# Shaping a nanobody against a DUF4180 protein

Our target was a DUF4180 domain-containing protein from Actinomycetes.

Target sequence: MHSRVLTLPVDGPVIAREADAIDVLGDAFAQEAELVAIPVERLDPEFFRLRSGLAGAVTQKFAQYGVQLAVVGDVSRWTAEPGPVADWVRESNQGRGLRFVADVAELDG

Starting nanobody, numbered sequentially along the chain: QVQLVESGGGLVQAGGSLRLSCAASGFTSSNYMDWWYRQAPGKEREWVAAISWDGSDTWYADSVKGRFTISRDNAKNTVYLQMNSLKPEDTAVYYCNVRVILGWGTYDNYWGQGTQVTVSA

Modelled complex:
């Protein structure tokens, strides 16, 4: 049951730095959410440039504080061709941490 | 064995201040964070504040922002909640909670027994 999911609205500040993840975690704590669903539109495109370190910084903070993270929406612009980002998305979905889903309804496992 | 002991509660007039303490012992992990919750009679428990292990990140519920400050002294393995400008609505049993993070969505969760805070009009 995923009754403790915080889904961020599509409209809002872009998550572009670690500090933005800290703010989102505060919202999760206020709602006692165990998972945060972030629309892909809320992520700076640097999130998908693995060398930028943004994805690592954000996911590490969520892991550090025990809150699961899902990216919601169409990520095909970054995964349409074989490569490190496509591998990363696939491998993430095979694990227990960061997930990529097309629609928030997919989190109702 | 993990143990949490809260202290510092009491009766105070509206506008007054109290400082709560949570002394922790028995932890074997450094990847944990401390939480304060409160529960008023007949109400659900609500989150108040949180602090990371090293004190670098702090969070507050909207109802207490600007009035409460969470801090920690790791030499004493103690977390504090400084409560200023207290209101009758802050009356509750305050609980210390520690989460030892084991992984994504997985943690051990420990609670203290609580300390009563009563704010009179």
């Amino acid at each position: 049951m995923h009754s403790r999911v915080l889904t961020l609205p599509v409209d809002g500040p872009v998550i572009a730095r670690e500090a933005d993840a800290i703010d989102v975690l505060g919202d999760a704590f206020a709602q006692e959410a165990e998972l945060v669903a972030i629309p892909v539109e809320r992520l700076d495109p640097e999130f998908f440039r693995l060398r930028s370190g943004l994805a690592g910084a954000v996911t590490q903070k969520f892991a550090q504080y025990g809150v699961q993270l899902a990216v919601v929406g169409d990520v095909s612009r970054w995964t349409a061709e074989p490569g490190p980002v496509a591998d990363w998305v696939r491998e993430s979905n095979q694990g227990r941490g960061l997930r990529f889903v097309a629609d928030v309804a997919e989190l109702d496992g | 064995q993990v143990q949490l002991v809260e202290s510092g509660g009491g009766l105070v007039q509206a506008g007054g201040s109290l400082r709560l303490s949570c002394a922790a012992s028995g932890f074997t992990s450094s990847n944990y964070m401390d939480w304060w919750y409160r529960q008023a009679p007949g109400k659900e428990r609500e989150w108040v504040a949180a602090i990371s292990w090293d004190g670098s990140d702090t969070w507050y519920a909207d109802s207490v922002k600007g009035r409460f400050t969470i801090s920690r002294d790791n030499a004493k393995n103690t977390v504090y909640l400084q409560m200023n400008s207290l209101k009758p609505e802050d009356t509750a049993v305050y609980y210390c909670n520690v989460r030892v993070i084991l992984g994504w969505g997985t943690y051990d969760n420990y609670w203290g027994q609580g300390t009563q805070v009563t704010v009179s009009a």

Every structure and binding outcome here was computed rather than measured.

## The CDR2 and CDR3 loops

We began with D57E, in the binder's CDR2, and with this replacement the predicted complex was about as tight as before. Both acids formed a salt bridge with target K61 and a hydrogen bond to target Y65. The longer glutamate traded packing against target Y65 for I22 and approached the like charge of target E18. The starting design remained the current lead.

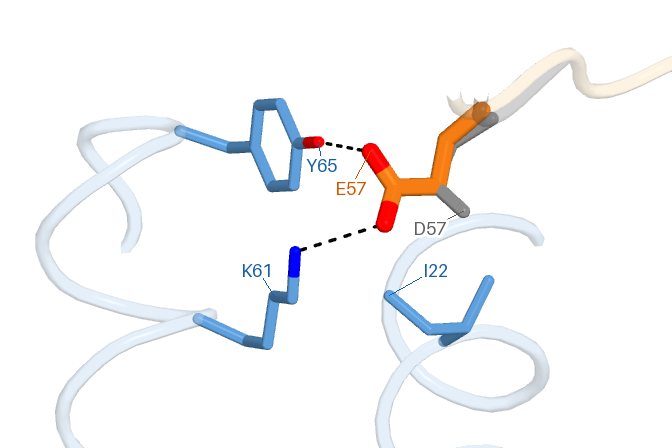
D57E beside target I22, K61 and Y65, with the old side chain gray, the new one orange and target residues blue. Each close-up shows one of several predicted models, with close polar atoms joined by dashes; a bond that most other predictions lack is treated as absent in the text.

Next came I101R with Y107W, both in CDR3, and the predicted effect was weaker binding. The isoleucine had rested against target Y65 and G66, while the tyrosine had grazed target E34. Neither newcomer found a lasting partner, the pose shifted, and binder W104 lost part of its packing. We kept neither.

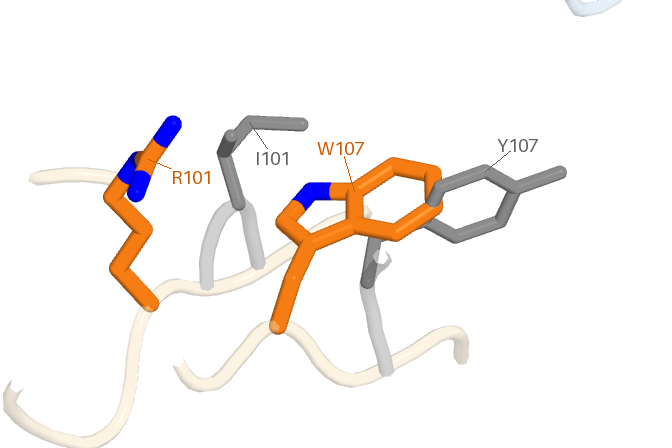
I101R and Y107W, with the old binder laid onto the new pose and no target residue near enough to draw.

Carrying W59K and W104Y, the modelled complex appeared far less stable than the current lead. Binder W59 had covered target I22, G26, F29 and Y65 and hydrogen-bonded to the I22 backbone. Binder W104 had nestled among target residues including F62, A63 and V67. This candidate could not be placed reliably, perhaps for want of those broad rings, though we could not separate the two losses.

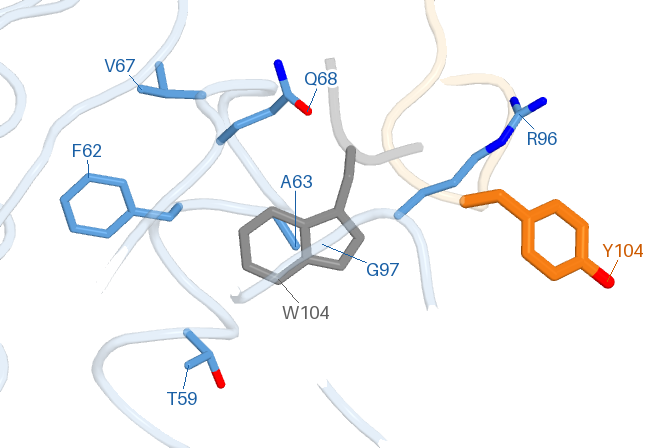
W104Y laid onto the earlier pose, among target T59, F62, A63, V67, Q68, R96 and G97.

## Around target F29

In CDR1, the W35F candidate was predicted to gain a great deal of affinity. Both rings leaned on target F29, so the contacts alone did not explain the gain. Possibly the smaller phenyl ring fitted more comfortably while preserving the aromatic contact. This became the current lead.

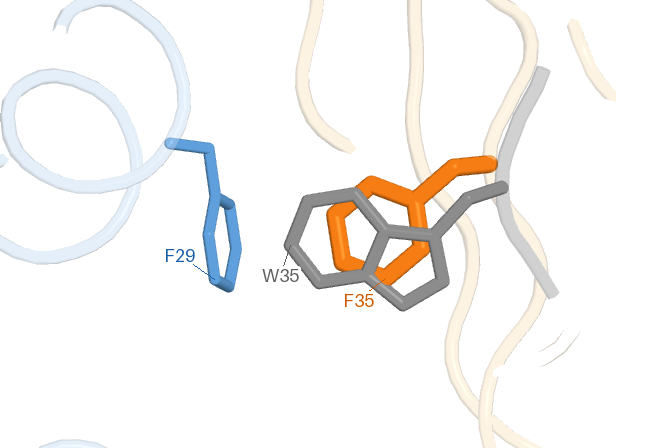
W35F beside target F29.

According to the structural model, A50R in CDR2 sharply decreased binding. The alanine's methyl group had sat against that same target F29, and with arginine no dependable arrangement emerged. A long, charged side chain probably had no room in this nonpolar spot, and alanine stayed.

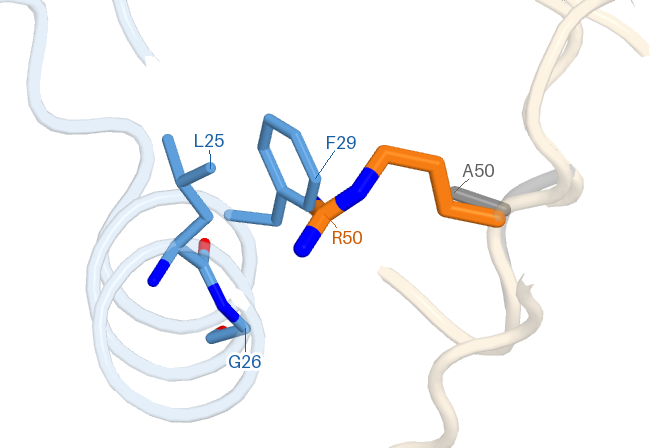
A50R laid onto the earlier pose, near target L25, G26 and F29.

## Along target Q64 to Q68

With G105E in CDR3, predicted engagement of the target intensified. Glycine had made a backbone hydrogen bond with target G66. Glutamate instead hydrogen-bonded to target Q68 and formed a salt bridge with target R96. Next door, binder W104 gained packing against target L98 and lost it against V67 and R96. Giving position 105 a side chain that reached the target plausibly helped, and G105E joined the current lead.

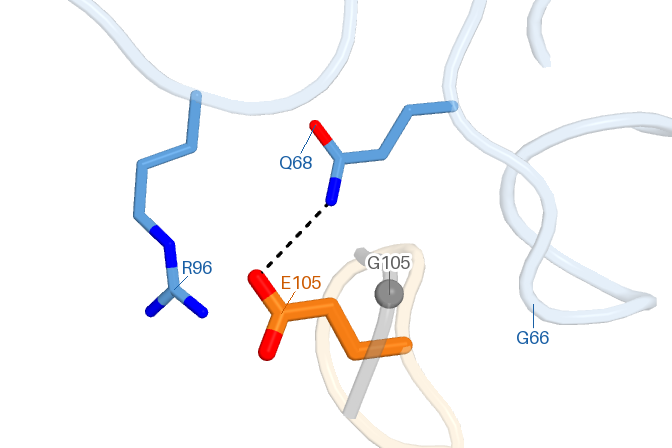
G105E with target G66, Q68 and R96.

When M33Q was introduced in CDR1, the predicted complex was weaker. Methionine had spanned two target rings, F29 and Y65, whereas glutamine kept only Y65. Binder D57 also lost its packing against that tyrosine. The two side chains are similar in length, so the polar amide was probably a poorer match for this aromatic surface. We kept methionine.

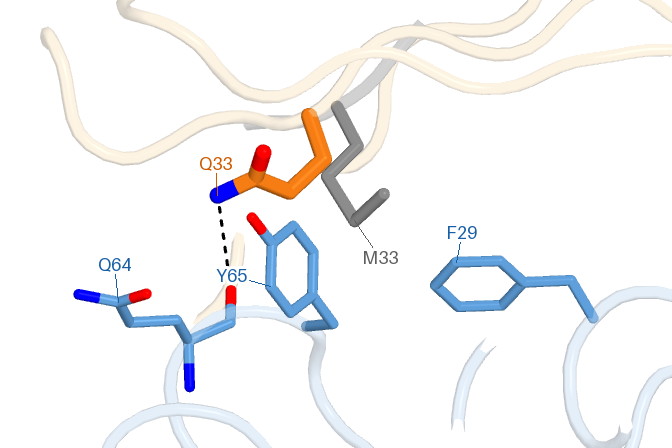
M33Q with target F29, Q64 and Y65.

The next candidate paired W53E in CDR2 with T106V in CDR3, and the expected effect was stronger binding. Here the direct contacts told us little: position 53 had no consistent partner before or after, and 106 only brushed target G66 either way. Elsewhere, binder I101 gained contact with target Q64, while binder R45 lost a salt bridge to target E32. Both replacements entered the current lead, with the credit unassigned.

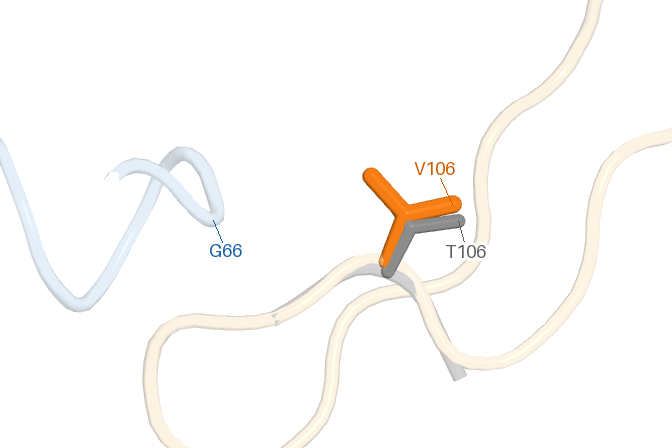
T106V beside target G66.

## Binder positions 35 and 101

Carrying F35Y and I101W, the modelled complex looked much less stable than the current lead. One replacement added a hydroxyl to the ring beside target F29, and the other enlarged the side chain lying along target Q64, Y65 and G66. Either might have crowded the interface, but the pose was too uncertain to say. Both were dropped.

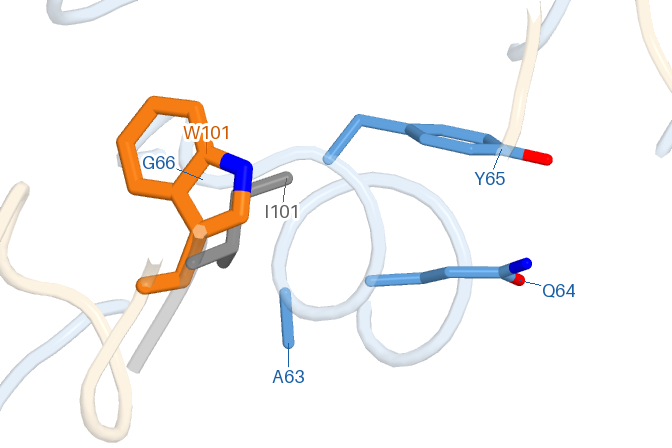
I101W with target A63, Q64, Y65 and G66.

The F35R candidate was predicted to lose affinity. Arginine gave up the contact with target F29 and only skimmed target E32. Binder Y37 gained a hydrogen bond and packing with that glutamate, while binder E105 lost its bond to target Q68. The new contacts apparently could not make up for the lost ones, so phenylalanine stayed.

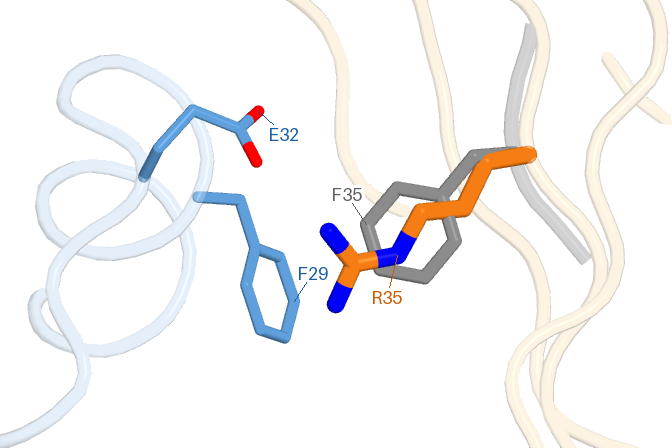
F35R with target F29 and E32.

In the structural model, I101H greatly decreased binding. Notice that histidine still lay against target Q64, Y65 and G66, and even added a hydrogen bond to the Q64 backbone. Binder R45 regained its salt bridge to target E32, although binder E105 lost its bond to target Q68. A flat, polar ring may have fitted less well than a branched hydrocarbon, despite the added bonds. We kept isoleucine.

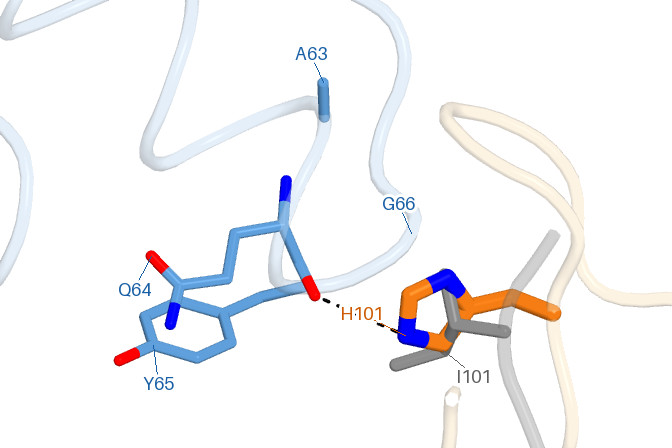
I101H with target A63, Q64, Y65 and G66.

## CDR3 and the surface near target Q68 and R96

With F35W and E105G together, predicted engagement waned markedly. These restored two starting residues. Tryptophan still met target F29, and glycine recovered its backbone bond to target G66 at the cost of glutamate's links to target Q68 and R96. Binder I101 also lost contact with target Q64 and G66. The result agreed with the earlier single replacements, and the current lead stood.

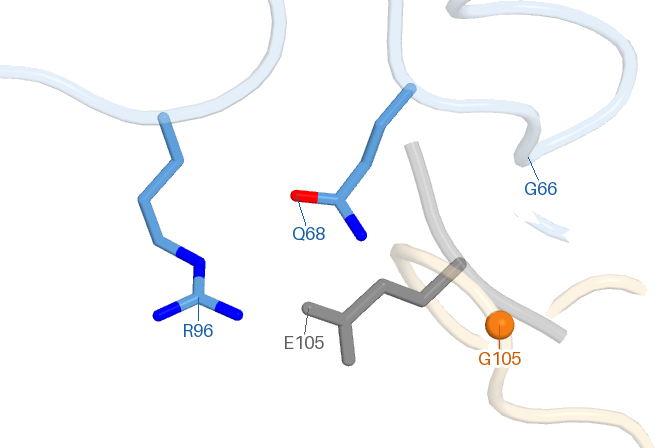
E105G with target G66, Q68 and R96.

When E105V was introduced, the computed complex was about as tight as the current lead. Valine could make neither the salt bridge nor the side-chain hydrogen bond, and simply rested against target Q68. That suggested charge was not essential here, since compact packing could serve about as well. The current lead retained glutamate.

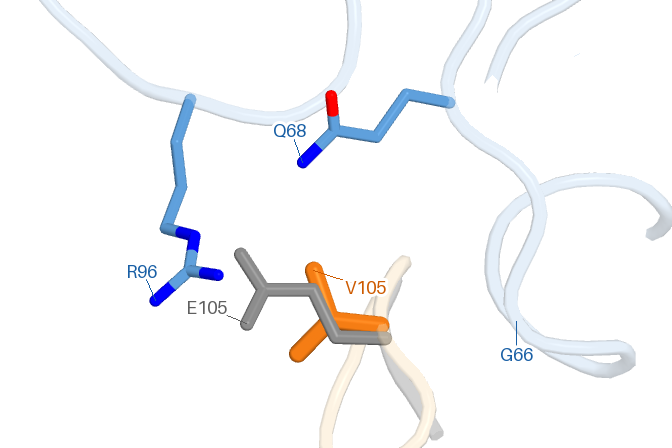
E105V with target G66, Q68 and R96.

At the same position, the predicted effect of E105W was much weaker binding. Tryptophan spread over target Q68, R96 and G97, but glutamate's polar bonds were gone, and binder I101 lost touch with target Q64. Since valine had managed without those bonds, bulk was the likelier problem. Glutamate stayed.

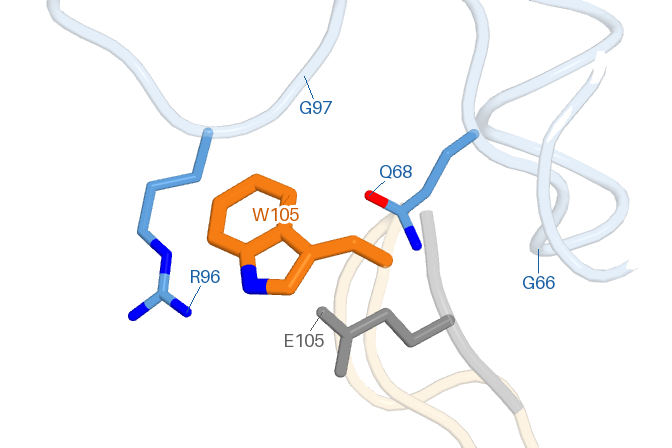
E105W with target G66, Q68, R96 and G97.

Carrying I101F, the modelled complex appeared far less stable than the current lead. Phenylalanine reached target Y65 and G66 but not Q64. Although binder Y37 gained contact with target E32, binder W104 lost its backbone bond to target V67, and binder E105 its bond to target Q68. As with histidine, a ring at 101 seemed to unsettle the neighbouring loop residues, and isoleucine remained.

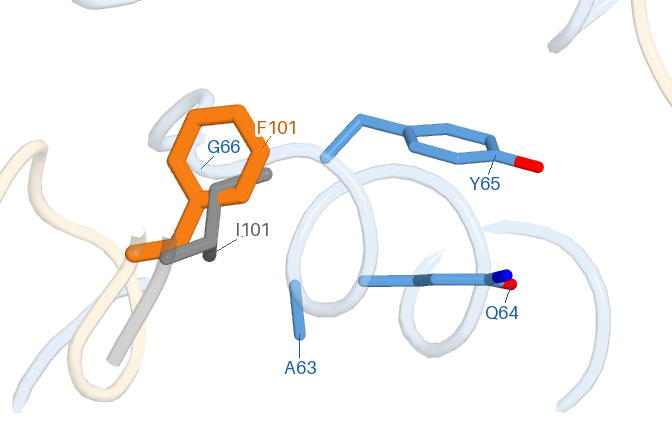
I101F with target A63, Q64, Y65 and G66.

The candidate with F35W and W104P was expected to lose a great deal of affinity. Position 35 still met target F29, but proline merely grazed target R96, forfeiting the broad contacts of binder W104. Proline also lacks a backbone NH, and the bond to target V67 disappeared, as did binder E105's polar links. Because tryptophan at 35 was already unfavourable, we could not blame proline alone. Neither was kept.

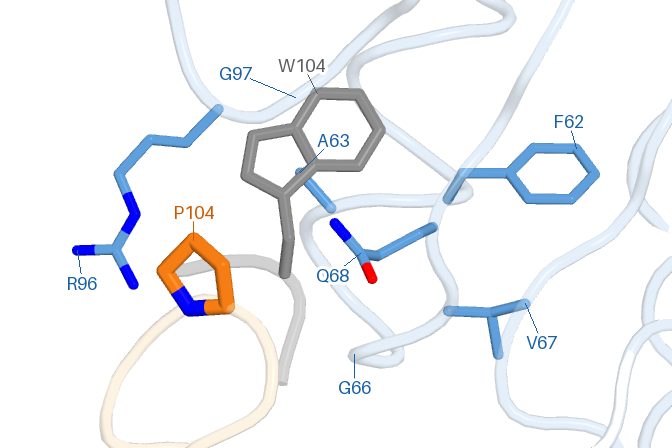
W104P with target F62, A63, G66, V67, Q68, R96 and G97.

## The whole interface

The best design carried W35F, W53E, G105E and T106V. Its interface was confidently modelled, and its predicted binding was far better than at the start.

Final sequence: QVQLVESGGGLVQAGGSLRLSCAASGFTSSNYMDFWYRQAPGKEREWVAAISEDGSDTWYADSVKGRFTISRDNAKNTVYLQMNSLKPEDTAVYYCNVRVILGWEVYDNYWGQGTQVTVSA

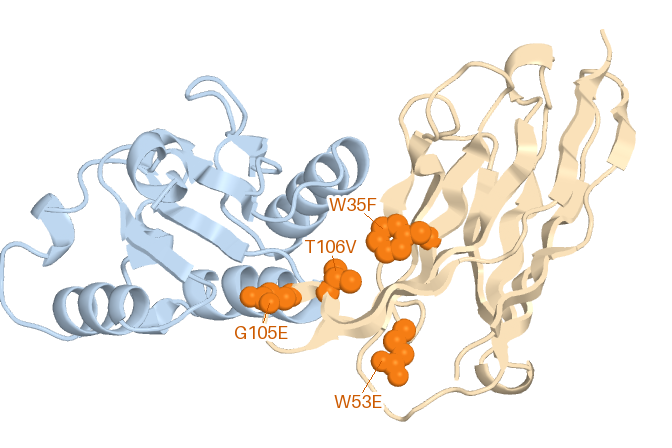
The final complex, with the target pale blue, the binder pale orange and side chains that differ from the start as orange spheres.

So what did this target want from a binder? Around target F29 and Y65, the predictions favored a largely nonpolar surface, with binder M33, F35 and a small A50 alongside W47 and W59. Either acid served at binder position 57, facing target K61.

In CDR3, they favored branched, aliphatic I101 along target Q64 to G66, and a modest side chain at 105, glutamate or valine, against target Q68. Binder W104 made the broadest contacts, though like W59 it was never replaced alone.

They argued against arginine at 35 or 50, tryptophan at 35 or 105, glutamine at 33 and rings at 101. Across these positions, the predictions seemed to favor a well-fitting side chain over a larger one or an extra hydrogen bond.